Designing an antibody against a Thiothrix transcriptional regulator

Our target was a winged helix-turn-helix transcriptional regulator from Thiothrix: MHHDQNYDLTMDEASLQEKDIEAACRSLKAIAHPLRLKILCVLGKHEMSVQEIVDYVGTSQSNVSQHLTIMREKGLLHSRKDSNRVFYRISENRASLLHACSSFR

The starting antibody Fv, numbered sequentially along each chain, was: VH: QVQLQESGPGLVKPSETLSLTCTVSGSSISQNGFHWVRQPPGKGLEGLGVIIFDGSTYYNSALMSRVTISKDNSKSQVSLKMSSLTAADTAVYYCAREDVDIDETVWGQGTTVTVSS VL: DIQMTQSPSSLSASLGDRVTISCSASQGISFGLNWYQQKPDGTVKLLIYYASNLQSGVPSRFSGSGSGTDYTLTISSLQPEDIATYYCQQLRSDPLTFGGGTKLEIK

Every structure and binding effect here was predicted by computation, not measured.

We began with heavy-chain Y58N, replacing a CDR-H2 tyrosine that rested against target Q61 and S62. The predicted effect on binding was severely detrimental. No reliable pose emerged, perhaps because asparagine could not replace the ring's broad packing surface.

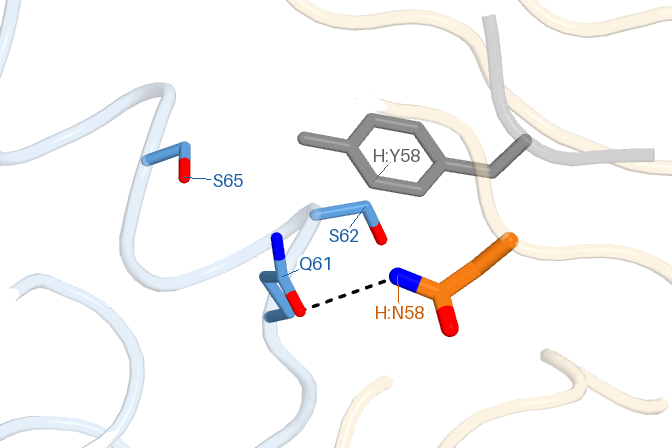
Heavy-chain Y58N beside target Q61, S62 and S65, with the old side chain gray, the new orange and target residues blue. Only one of the repeated predictions is pictured each time, with dashes for its possible hydrogen bonds; the text follows the consensus of the predictions, so the two can differ.

Heavy-chain V100N changed a CDR-H3 valine that packed against target Q66 and H67 and hydrogen-bonded through its backbone to H33. The mutant was expected to bind less avidly than the starting design. The pose shifted, asparagine met target I70 instead, and heavy-chain D101 lost its salt bridge to target R36. A polar amide probably suited valine's niche poorly.

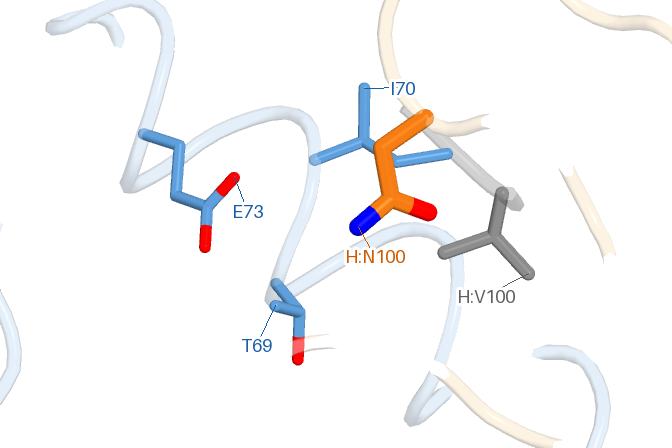
Heavy-chain V100N near target T69, I70 and E73, with the old binder overlaid on the new pose.

Heavy-chain Y58S+D103Y replaced both the tyrosine against target Q61 and S62 and an aspartate hydrogen-bonded to target H33. The pair was expected to weaken the complex greatly. The antibody could not be placed confidently, and either mutation might have been responsible.

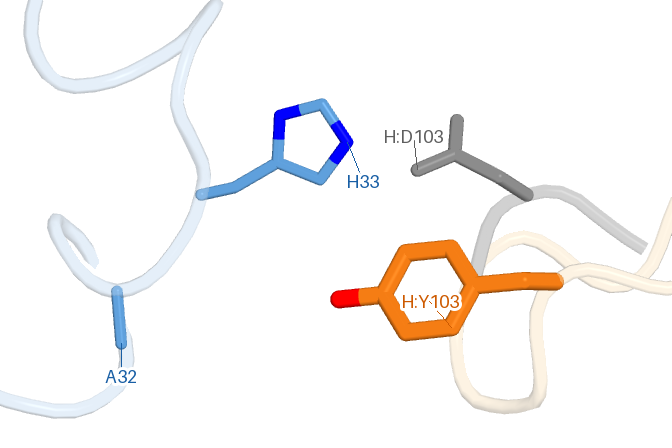
Heavy-chain D103Y near target A32 and H33, overlaid on the earlier pose.

Light-chain L96Y changed a CDR-L3 leucine that only grazed target S60 and S62. Our calculations indicated that it favored complex formation, and it was carried forward. Tyrosine hydrogen-bonded to both serines and packed against S60. Its reach and hydroxyl apparently suited this polar patch, outweighing a lost bond between the light-chain L91 backbone and target T59.

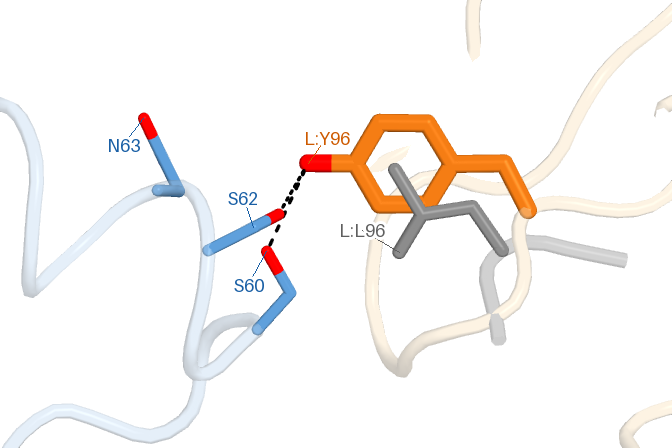
Light-chain L96Y beside target S60, S62 and N63.

Heavy-chain I52S+F53Y altered CDR-H2, where isoleucine lay against target S62 and Q66, and phenylalanine against Q66, T69 and I70. The computed effect was strongly detrimental. Without a dependable pose, I could only suspect that shrinking one side chain, or adding polarity to either, spoiled packing along the target helix.

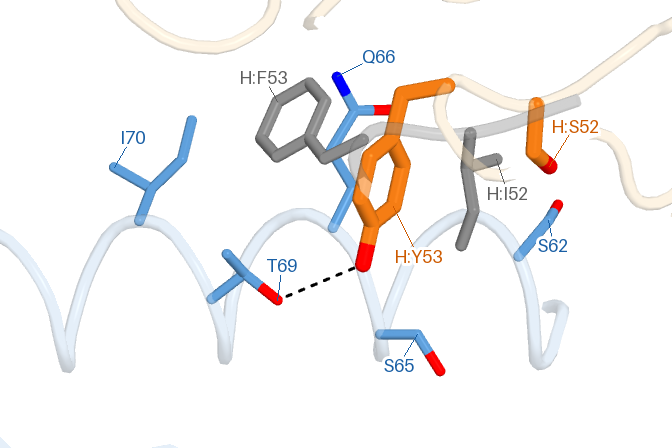
Heavy-chain I52S+F53Y beside target S62, S65, Q66, T69 and I70.

Heavy-chain V100F+D101Q replaced the valine against target Q66 and H67 and the aspartate paired with target R36. The mutant was predicted to bind far less avidly than the best design so far. Phenylalanine kept the packing and reached target I70, while glutamine hydrogen-bonded to target E73. Heavy-chain D103 took over the salt bridge but lost its bond to target H33. Added bulk or lost charge may have unsettled the loop.

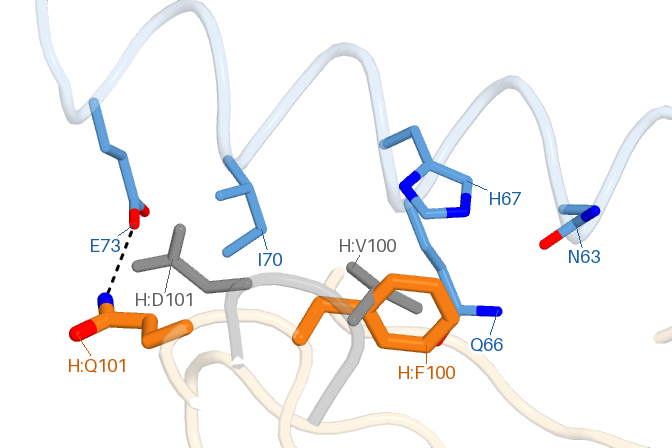
Heavy-chain V100F+D101Q near target Q66, H67, I70 and E73, with the old binder overlaid on the new pose.

Light-chain R92Y+Y96I changed an arginine hydrogen-bonded to the backbone of target G58 and S60, and the tyrosine bonded to S60 and S62. This was expected to weaken the complex substantially. The new tyrosine kept the S60 bond but only packed against G58, while isoleucine merely brushed S62. Lost hydrogen bonding at either position could have explained it.

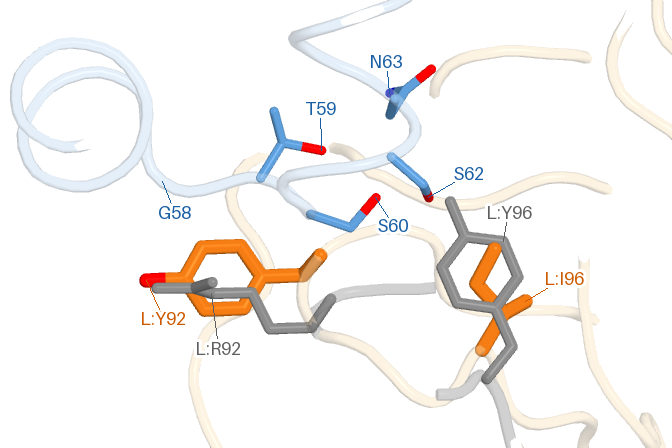
Light-chain R92Y+Y96I beside target G58, T59, S60 and S62.

Light-chain D94H replaced an aspartate hydrogen-bonded to the backbone of target Q61 and S62, and to the S62 side chain. Our calculations indicated that it disfavored complex formation. Histidine retained only the side-chain bond. Backbone amides at the start of a helix welcome negative charge, which probably made aspartate the better partner.

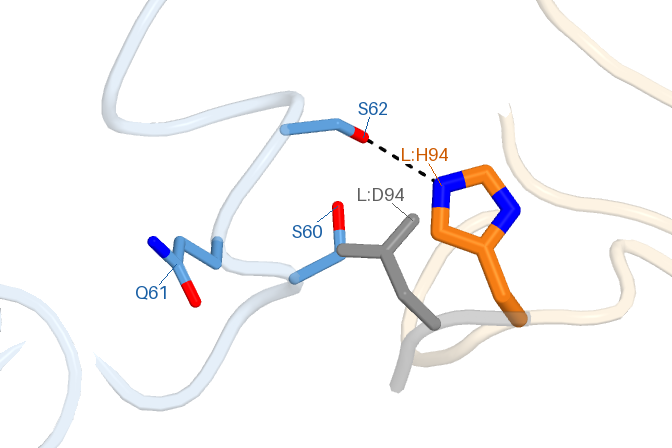
Light-chain D94H beside target S60, Q61 and S62.

Heavy-chain D103S shortened the residue hydrogen-bonded to target H33. The modelled effect was sharply detrimental. Serine scarcely reached that histidine, and heavy-chain V100 also lost its bond there. A new salt bridge from heavy-chain D101 to target K74 apparently could not compensate.

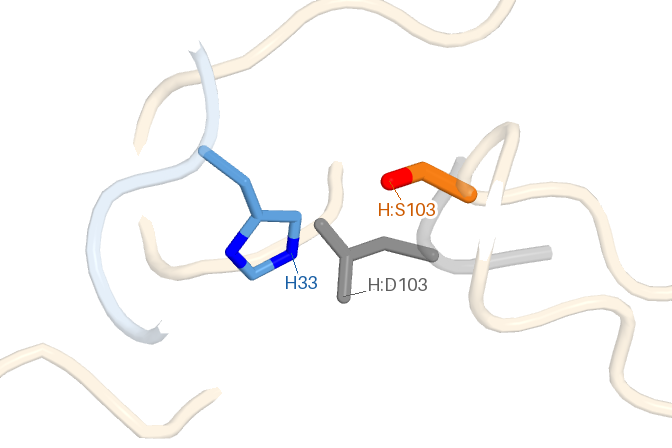
Heavy-chain D103S beside target H33.

Heavy-chain F53M exchanged the ring lying on target Q66, T69 and I70 for a flexible side chain. The mutant was predicted to bind more avidly than the best design so far, and replaced it. Methionine kept Q66 and T69 but let go of I70, while heavy-chain E98 gained a hydrogen bond to target Q66. A slimmer nonpolar residue may have let its surroundings settle better.

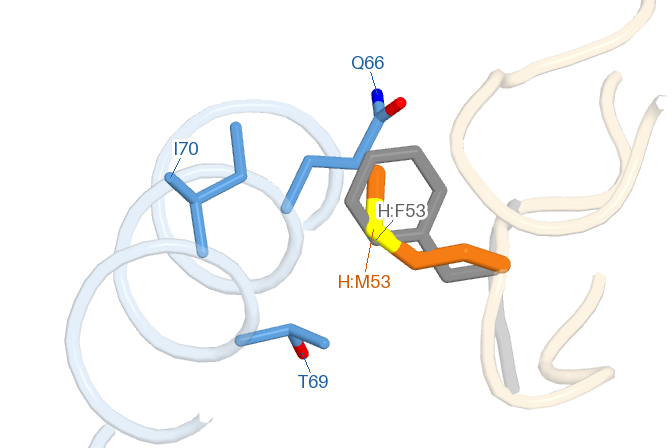
Heavy-chain F53M beside target Q66, T69 and I70.

Heavy-chain Y58Q+D101G removed the ring against target Q61 and S62 and the charge paired with target R36. The combination was expected to weaken the complex greatly. No trustworthy pose was found, so lost packing, lost charge and glycine's flexibility all remained possible causes.

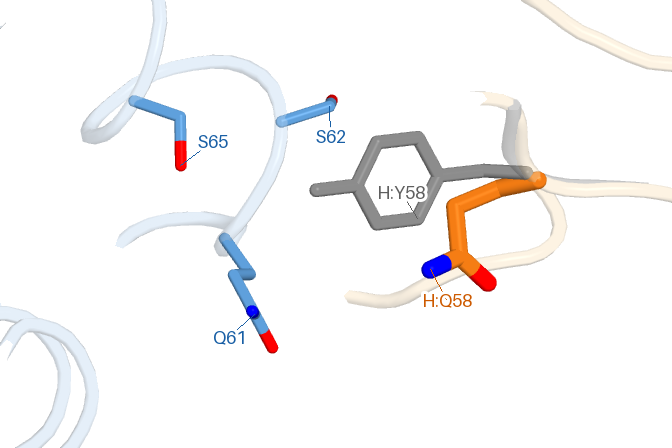
Heavy-chain Y58Q near target Q61, S62 and S65, overlaid on the earlier pose.

Light-chain D94S revisited the aspartate bonded to target Q61 and S62. Our calculations indicated that it strongly disfavored complex formation. Serine made no lasting contact, and light-chain R92 lost its hold on target G58 and S60, suggesting that the aspartate had helped anchor the loop.

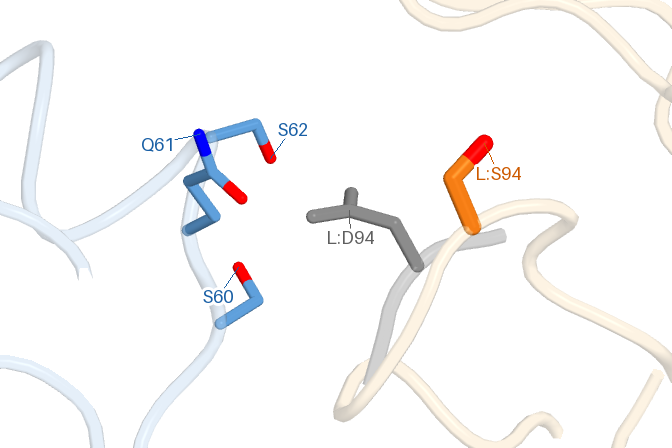
Light-chain D94S beside target S60, Q61 and S62.

Heavy-chain I52H changed the isoleucine against target S62 and Q66. Its predicted effect was highly detrimental. The pose was too uncertain to interpret, though a flat, polar ring plausibly fitted poorly where a branched hydrocarbon had sat.

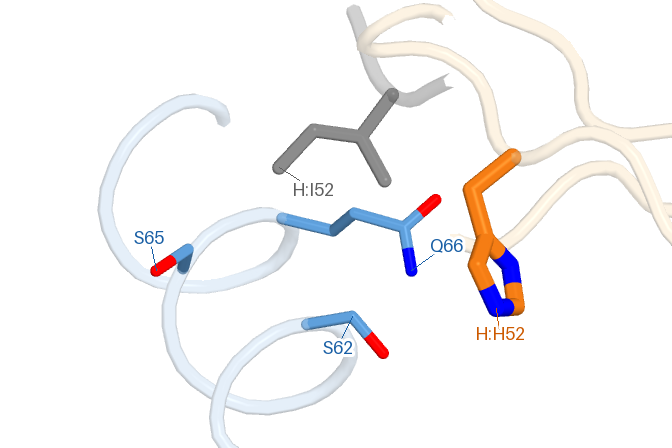
Heavy-chain I52H beside target S62, S65 and Q66.

Light-chain G32N+L91F changed a CDR-L1 glycine without persistent contacts and a CDR-L3 leucine that skimmed target T59 and S60. The mutant was expected to bind more avidly than the best design so far, and both mutations were kept. Asparagine hydrogen-bonded to target T59 and the G58 backbone, while phenylalanine's backbone bonded to target S60. Fuller pairing with this target loop probably helped, although neither mutation was tested alone.

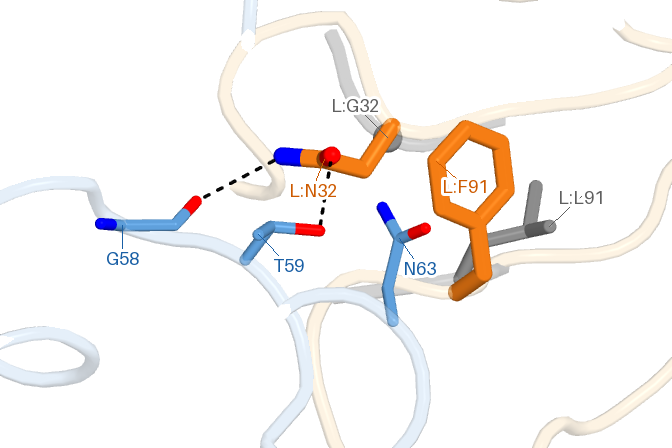
Light-chain G32N+L91F beside target G58, T59 and N63.

Heavy-chain G33D + light-chain S93D replaced a CDR-H1 glycine whose backbone bonded to target Q66 and a serine in glancing contact with target S60. Together they were expected to weaken the complex markedly. Heavy-chain D33 packed against Q66 without the hydrogen bond, while light-chain D93 remained peripheral. Crowding or unpaired negative charge may have been the cost.

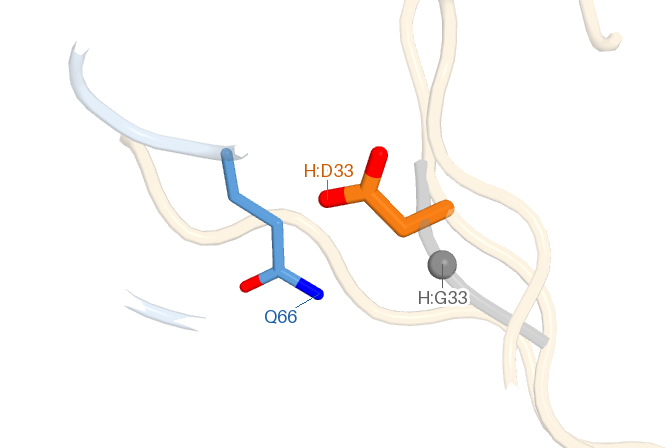
Heavy-chain G33D beside target Q66.

The best design overall therefore combined heavy-chain F53M with light-chain G32N+L91F+Y96 in place of the original leucine at 96, the L96Y mutation. Its interface was confidently modelled, and it was predicted to bind far better than the start.

Its sequence was: VH: QVQLQESGPGLVKPSETLSLTCTVSGSSISQNGFHWVRQPPGKGLEGLGVIIMDGSTYYNSALMSRVTISKDNSKSQVSLKMSSLTAADTAVYYCAREDVDIDETVWGQGTTVTVSS VL: DIQMTQSPSSLSASLGDRVTISCSASQGISFNLNWYQQKPDGTVKLLIYYASNLQSGVPSRFSGSGSGTDYTLTISSLQPEDIATYYCQQFRSDPYTFGGGTKLEIK

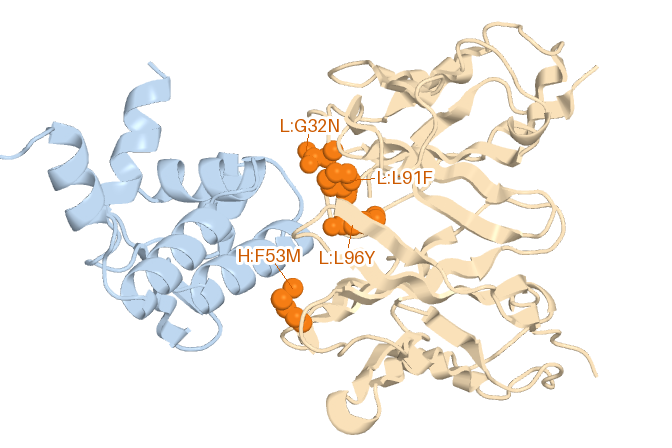
The whole final complex, with the target pale blue, the binder pale orange and side chains differing from the start as orange spheres.

So what did this target want? Along target residues G58 to S62, the predictions favored hydrogen-bonding partners from the light chain: tyrosine at 96, aspartate at 94, and asparagine at 32 together with phenylalanine at 91, alongside the retained R92. Against the target helix, they favored heavy-chain packing from compact nonpolar I52 and V100, flexible M53 and aromatic Y58, with G33 supplying a backbone hydrogen bond. They also favored keeping acidic heavy-chain D101 and D103 facing target R36 and H33. The changes to avoid, by these predictions, were swapping packing residues for polar ones and removing the aspartates that held the target's backbone and basic side chains.